# Mutating an antibody Fv against a phage tail assembly protein

The target was a phage tail assembly protein from Sphingomonadaceae.

Target sequence: MELNDQMPSVDDLPEEMVITFRKLLTLGEISYDQIVLREPTALQVTQWDKLSGVEADIVAVSIVSGIPKPAVEKLPIRDLIKASRFIASFLG

Starting Fv, numbered sequentially along each chain: VH: EVQLVESGGGLVQPGGSLRLSCAASGFTSIYYWIHWVRQAPGKGLEWVASIRMSSGATSYADSVKGRFTISADTSKNTAYLQMNSLRAEDTAVYYCARMLTSYLSESPNYRDYWGQGTLVTVSS VL: DIQMTQSPSSLSASVGDRVTITCRASQSIYSYFAWYQQKPGKAPKLLIYSATTLASGVPSRFSGSRSGTDFTLTISSLQPEDFATYYCQQRYSSTVTFGQGTKVEIK

Here is the predicted structure of the unmutated complex.
């Protein structure tokens, strides 16, 4: 196996990831200071399965975090990427 | 030992049709995209079409819309590119590939895979 | 469509030289970006994905960077096996776009 022979198994992954924002994420009167991501269910995966590119990342993060898509669209790109990579770690 | 193997290339007259196949083996999941990328002699890479093996969702380059159709048979782990109304400018080596399309594709087991290409020549 | 403009279109360099290839996107694509290497008669090979991440098995002399819509591939010390054509690629949208390529020839 290559470099990732030492990668943790899915069973070793944290049950959730919390991303605390550098600036509050505001949608209307609702503000978010963090998002929480957990392992996606199979039903959740089907909801972004037809998408690609940045749209796939945005929709997947919205579904898994429960944060509305318009709010996720306002994320700093580094936070979107971090969230997407966490979700990806389960999709093996 | 994941592999992608293209087949179906050959010589065809302008206005003719040809179907390319991309046979995938060694994949453990249907949650991936297959892409067709072509390269005309002495020219650069041009993306042609993509299909999501799990859902059948498709995307096409403007240069081939209405003439090419990408499809899949998941029971055979094979994608197809039906090429109709072929033109001289469609002459190229056609590769099939599994490429990264989003950060969701960066899972620990994901890898980029390319076939070795199949030549399509459109000539009188 | 998102256009990817590479420069130079070709270059010649000696073994040991530092080589830099650039690619400019026509709009912001953040790090939805990759570099590919292609040798004559072979399929393209992924070198760098997510703008800066080295693909598995790629020598550490290759590196990628991003500044806004400008992307750079650097080979710190050119080797004879690096003779190839290099392509940039965006994967931000549902369409995929490659740059026109940069041919690197070893003197």
């Amino acid at each position: 196996m290559e470099l990732n022979d030492q990668m943790p198994s899915v069973d070793d992954l944290p049950e959730e990831m919390v991303i605390t924002f550098r600036k509050l994420l505001t949608l209307g009167e609702i503000s978010y200071d963090q998002i929480v991501l957990r392992e996606p269910t199979a039903l959740q995966v089907t909801q972004w399965d037809k998408l690609s590119g940045v749209e796939a990342d945005i929709v997947a993060v919205s579904i898994v975090s429960g944060i509305p898509k318009p709010a996720v669209e306002k994320l700093p790109i580094r936070d979107l990427i971090k969230a997407s990579r966490f979700i990806a770690s389960f999709l093996g | 030992e994941v592999q992608l193997v293209e087949s179906g290339g050959g010589l065809v007259q302008p206005g003719g049709s040809l179907r390319l196949s991309c046979a995938a083996s060694g994949f453990t999941s249907i949650y991936y995209w297959i892409h067709w990328v072509r390269q005309a002699p002495g020219k650069g890479l041009e993306w042609v079409a993509s299909i999501r093996m799990s859902s059948g969702a498709t995307s096409y380059a403007d240069s081939v819309k209405g003439r090419f159709t990408i499809s899949a048979d998941t029971s055979k782990n094979t994608a197809y590119l039906q090429m109709n109304s072929l033109r001289a400018e469609d002459t190229a080596v056609y590769y099939c590939a599994r490429m990264l399309t989003s950060y969701l594709s960066e899972s620990p087991n994901y890898r980029d895979y390319w076939g070795q290409g199949t030549l399509v020549t459109v000539s009188s | 469509d998102i256009q990817m403009t590479q420069s130079p279109s070709s270059l010649s360099a000696s073994v040991g030289d530092r080589v830099t290839i650039t690619c400019r996107a026509s709009q912001s694509i953040y790090s939805y970006f990759a570099w590919y290497q292609q040798k004559p008669g072979k399929a393209p090979k992924l070198l760098i994905y997510s703008a800066t991440t080295l693909a598995s098995g790629v020598p550490s002399r290759f590196s990628g960077s991003r500044s806004g819509t400008d992307f750079t591939l650097t080979i710190s010390s050119l080797q004879p096996e690096d003779f190839a054509t290099y392509y940039c690629q965006q994967r931000y949208s549902s369409t995929v776009t490659f740059g026109q390529g940069t041919k690197v020839e070893i003197k």

Nothing here was measured; every structure and outcome is a computed prediction.

## Light-chain Y32F

Light-chain Y32F, in CDR-L1, underperformed the starting design in silico. The tyrosine had rested against target G53, V54 and D57 and hydrogen-bonded to D57. Phenylalanine kept V54 and reached target I81, but had no hydroxyl to offer the carboxylate, which probably explains the loss.

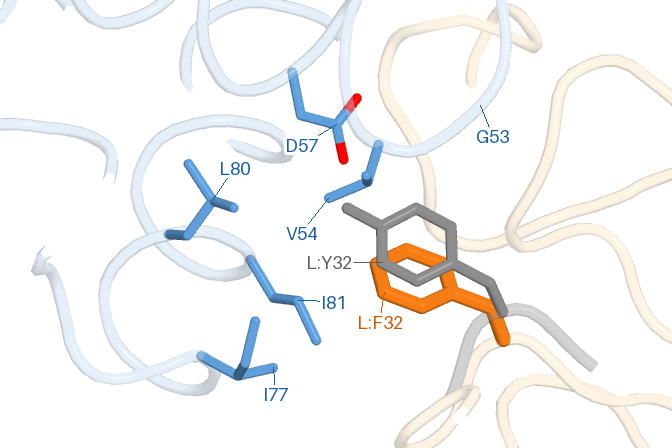
Light-chain Y32F, with the old side chain in gray, the new one in orange, and target residues including V54, D57 and I81 in blue. Dashes in these pictures mark polar contacts in a single prediction; some don't hold up in repeat predictions, and the text doesn't count them.

## Light-chain S31T

The predicted effect of light-chain S31T, also in CDR-L1, was positive, and the mutation was kept. Threonine adds a methyl group, yet both residues only grazed target I81, while heavy-chain Y103 lost its packing against target D57. These contacts did not explain the gain.

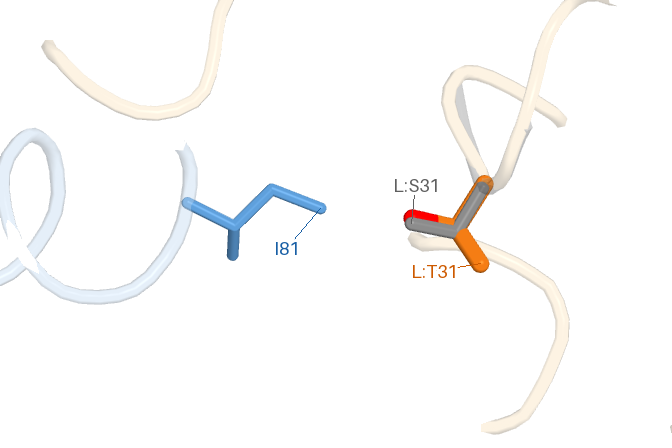
Light-chain S31T beside target I81.

## Light-chain Y32I

Light-chain Y32I underperformed the best design so far by a wide margin in silico. The shorter, branched side chain hardly reached target V54 and D57, giving up both the ring packing and the hydrogen bond. Target R85 traded its contact with heavy-chain Y103 for a hydrogen bond with light-chain S50, apparently poor compensation.

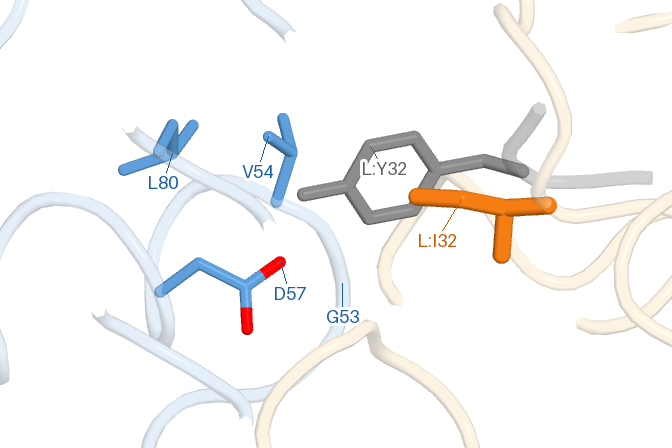
Light-chain Y32I with target G53, V54, D57 and L80.

## Light-chain Y32H

For light-chain Y32H, the predicted effect was strongly negative. The complex could not be modelled reliably, so there were no new contacts to interpret. Histidine is aromatic and can donate a hydrogen bond, but it may have been too short to replace tyrosine at target D57.

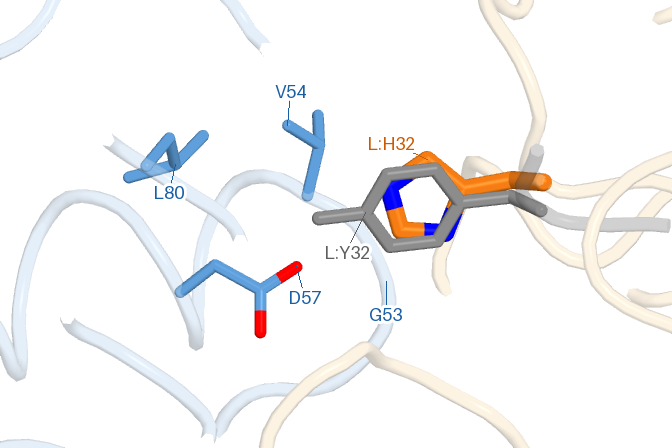
Light-chain Y32H near target G53, V54 and D57.

## Heavy-chain Y31F with light-chain Y92F

Heavy-chain Y31F (CDR-H1) with light-chain Y92F (CDR-L3) was predicted to be neutral and was not retained. Heavy-chain F31 sat more closely against target D49 than the tyrosine had. Light-chain F92 preserved both the packing and the hydrogen bond with target V54. That bond joined the two backbones, so it needed no hydroxyl.

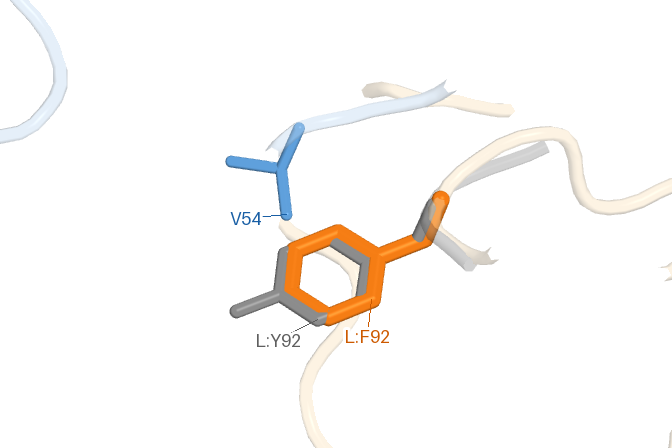
Light-chain Y92F beside target V54.

## Heavy-chain E106S with light-chain Y32T

The mutant combining heavy-chain E106S (CDR-H3) and light-chain Y32T underperformed heavily in silico. Serine could not keep the glutamate's salt bridge to target R85, and threonine held target V54 while losing G53 and D57. The Fv also shifted on the target. Either loss could have contributed.

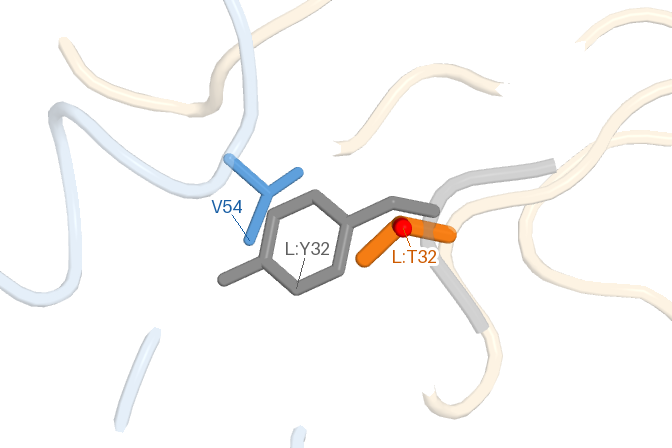
Light-chain Y32T and target V54, with the old binder superimposed on the new pose.

## Heavy-chain Y103F/E106Q

Heavy-chain Y103F/E106Q, both in CDR-H3, had a large negative predicted effect. F103 kept the backbone hydrogen bond to target D57 and the packing against I81 and R85, whereas uncharged Q106 lost the salt bridge to R85. Heavy-chain T101 also lost its backbone bond to target G53. The missing charge was a plausible cause, though it was not tested alone.

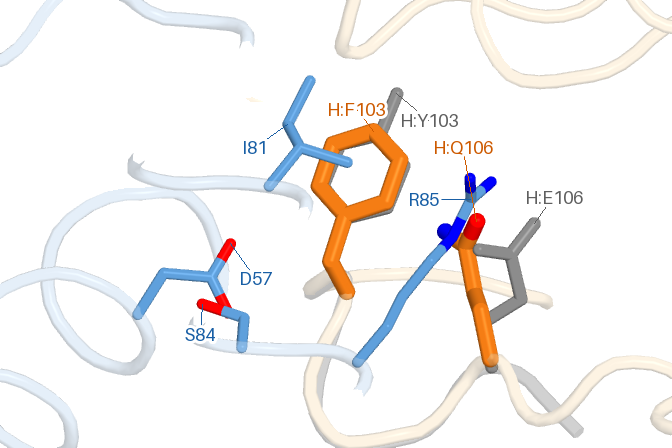
Heavy-chain Y103F/E106Q with target D57, I81, S84 and R85.

## Heavy-chain S54R with light-chain Y32F

In silico, heavy-chain S54R (CDR-H2) with light-chain Y32F greatly underperformed the best design so far. The serine had hydrogen-bonded to target D49. Arginine might seem a natural partner for that aspartate, but the long side chain only brushed it and formed no salt bridge. Light-chain F32 again lacked the hydrogen bond to target D57, so both aspartates lost a partner.

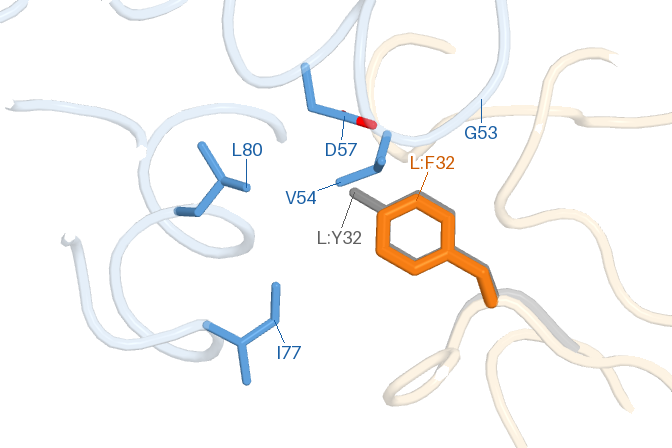
Light-chain Y32F with target G53, V54, D57, I77 and L80.

## Heavy-chain G56L with light-chain R91Y

Heavy-chain G56L (CDR-H2) with light-chain R91Y (CDR-L3) outperformed the best design so far in silico, and both joined light-chain S31T. Heavy-chain position 56 made no lasting target contact before or after, and light-chain position 91 stayed at the fringe of target G53.

Elsewhere, heavy-chain S29 gained a hydrogen bond to the backbone of target L91 and heavy-chain P108 met target S89, while light-chain Y32 lost contact with target G53. The benefit may have been indirect, perhaps through loop positioning, and could not be assigned to either mutation.

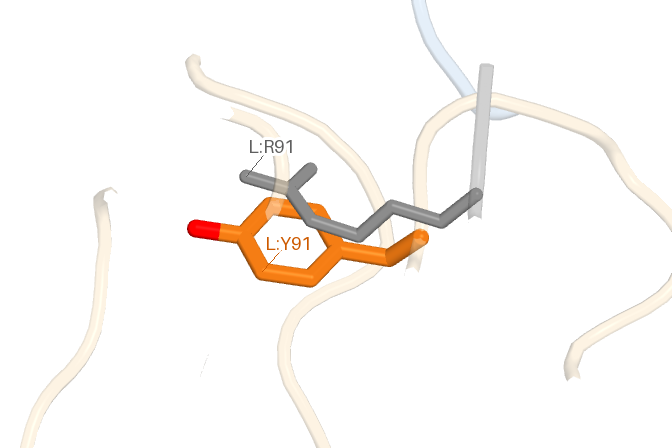
Light-chain R91Y, with no target residue near enough to be drawn.

## Heavy-chain Y31W/R52Y

The predicted effect of heavy-chain Y31W/R52Y, in CDR-H1 and CDR-H2, was negative. The larger tryptophan kept target V45 and added L91. However, R52 had held target D49 through a salt bridge and a hydrogen bond to its backbone, and tyrosine merely leaned against it. Heavy-chain S54 lost its bond to D49 too. The extra hydrophobic contact seemingly could not repay those polar losses.

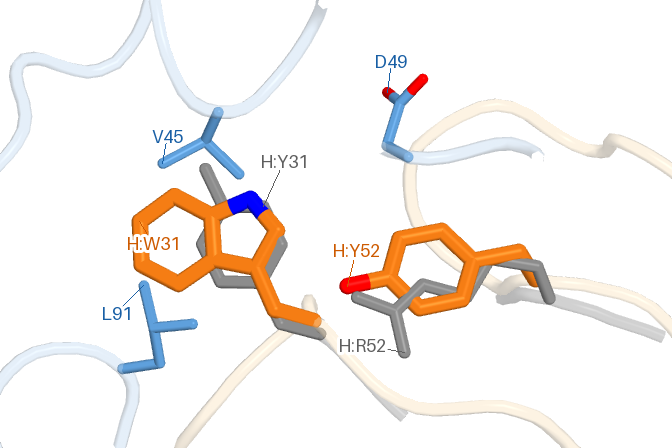
Heavy-chain Y31W/R52Y with target V45, D49 and L91.

## Heavy-chain S29I/L104Y

Heavy-chain S29I/L104Y, in CDR-H1 and CDR-H3, underperformed severely in silico. No trustworthy binding arrangement emerged, leaving only the old contacts as clues. L104 had filled a pocket lined by target W48, A56, D57, A60, S84 and I87, where tyrosine may have been too bulky or polar. Isoleucine also lacked the hydroxyl with which S29 could bond to the backbone of target L91.

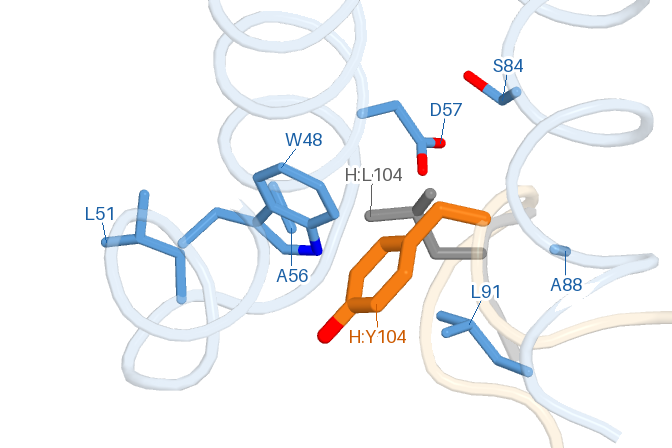
Heavy-chain L104Y among target residues including W48, A56, D57 and S84.

## Heavy-chain S107K with light-chain S93D

Heavy-chain S107K (CDR-H3) with light-chain S93D (CDR-L3) made essentially no predicted difference, and neither was kept. Unlike serine, lysine hydrogen-bonded to the backbone of target L91 and G92, but heavy-chain P108 came away from target S89. Light-chain position 93 remained only loosely in touch with target S52 and G53. Bonds to a potentially mobile chain end may have been worth little.

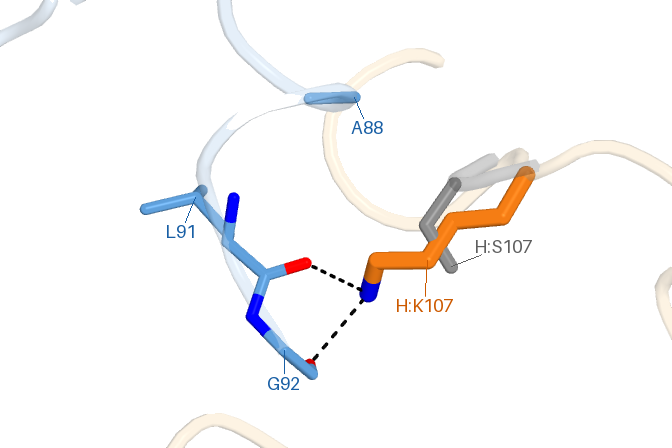
Heavy-chain S107K with target A88, L91 and G92.

## Heavy-chain S55M

Heavy-chain S55M, in CDR-H2, had a negative predicted effect. Methionine extended the packing from target D49 to K50, but the backbone hydrogen bond to D49 disappeared. Heavy-chain S29, L104 and P108 also lost their respective contacts with target L91, S84 and S89, suggesting that the longer side chain disturbed the wider fit.

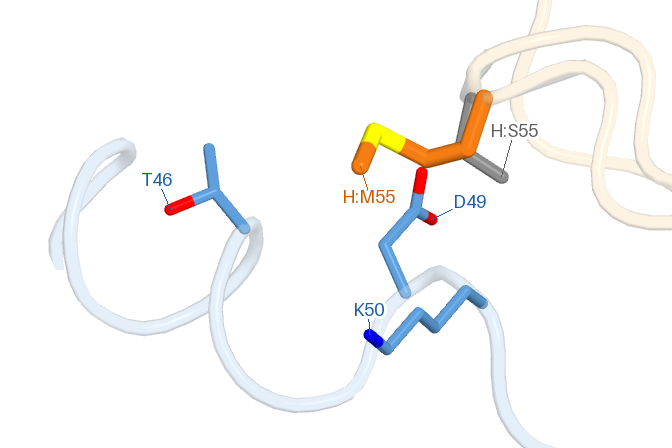
Heavy-chain S55M near target T46, D49 and K50.

## Heavy-chain S55T/R98Q

Heavy-chain S55T/R98Q, in CDR-H2 and CDR-H3, roughly matched the best design so far in silico and was not adopted. Threonine stayed against target D49 without the hydrogen bond, and glutamine dropped the arginine's faint contact with target G92. Other losses, including the bond from heavy-chain S102 to target D57, may have been offset by new packing of heavy-chain W33 against target L51 and light-chain Y32 against target G53.

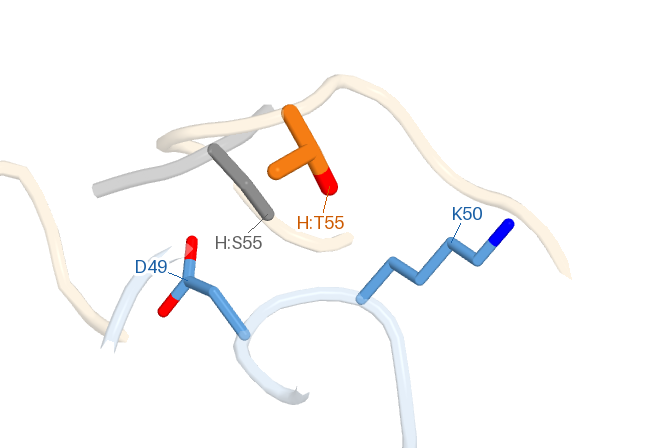
Heavy-chain S55T beside target D49 and K50.

## Heavy-chain Y103F/S107L

The predicted effect of heavy-chain Y103F/S107L, in CDR-H3, was neutral, and the pair was set aside. F103 kept its backbone bond to target D57 and its contact with I81, exchanging R85 for packing against D57, I77 and L80. Leucine settled against target A88 and G92, which serine had only skimmed, while heavy-chain P108 lost target S89. Tolerance of Y103F here hinted that E106Q had been the costlier half of the earlier pair.

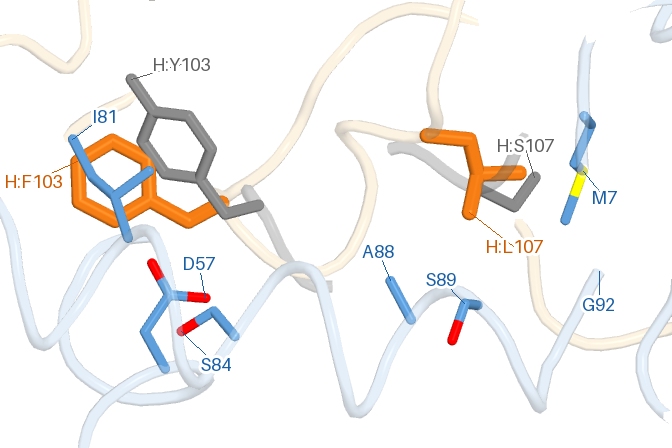
Heavy-chain Y103F/S107L with target residues including D57, I81, A88 and G92.

## Light-chain F33L/T53G

Light-chain F33L/T53G, in CDR-L1 and CDR-L2, outperformed the best design so far in silico and was kept. Neither residue at position 33 engaged the target consistently, and glycine removed the threonine's marginal contact with target R85. Heavy-chain S107 gained packing against target A88. The smaller side chains may have let the loops settle, but the contacts offered little explanation.

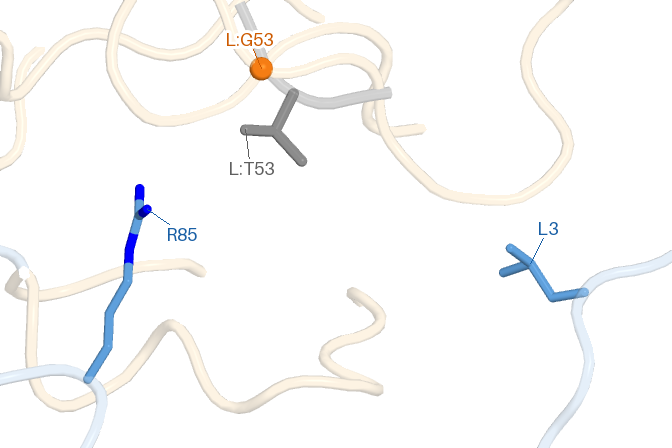
Light-chain T53G with target L3 and R85.

## The final design

The best design overall carried heavy-chain G56L and light-chain S31T/F33L/T53G/R91Y, and it far outperformed the starting Fv in silico, with a confidently predicted interface.

Final sequence: VH: EVQLVESGGGLVQPGGSLRLSCAASGFTSIYYWIHWVRQAPGKGLEWVASIRMSSLATSYADSVKGRFTISADTSKNTAYLQMNSLRAEDTAVYYCARMLTSYLSESPNYRDYWGQGTLVTVSS VL: DIQMTQSPSSLSASVGDRVTITCRASQSIYTYLAWYQQKPGKAPKLLIYSATGLASGVPSRFSGSRSGTDFTLTISSLQPEDFATYYCQQYYSSTVTFGQGTKVEIK

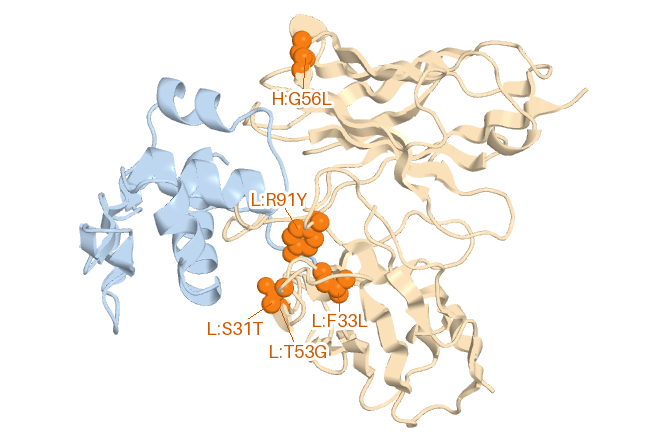
The final complex, with the target in pale blue, the binder in pale orange and side chains that differ from the start as orange spheres.

## What this target wants from a binder

The predictions favored an interface built around target D57 and D49. D57 took hydrogen bonds from light-chain Y32, heavy-chain S102 and the backbone of heavy-chain Y103 and L104. Tyrosine was the preferred residue at light-chain position 32, probably for its combination of ring, reach and hydroxyl, and every replacement underperformed. Target D49 appeared best served by a positive charge at heavy-chain position 52 and small hydroxyl side chains at 54 and 55.

In the heavy-chain CDR-H3, the predictions favored leucine at 104 for the largely hydrophobic pocket, an aromatic ring at 103 against target I81, and glutamate at 106 opposite target R85, although this evidence came from contacts and double mutants. Phenylalanine was tolerated at heavy-chain positions 31 and 103 and light-chain position 92, also in pairs.

The models argued against removing side-chain partners of target D49, D57 and R85, and against large side chains at heavy-chain positions 54 and 55 or extra bulk at 104. Added contacts at the target's C-terminal end did not guarantee a gain. Every retained mutation lay at a position with little or no direct target contact, so the predictions favored preserving the central contacts and varying the residues around them.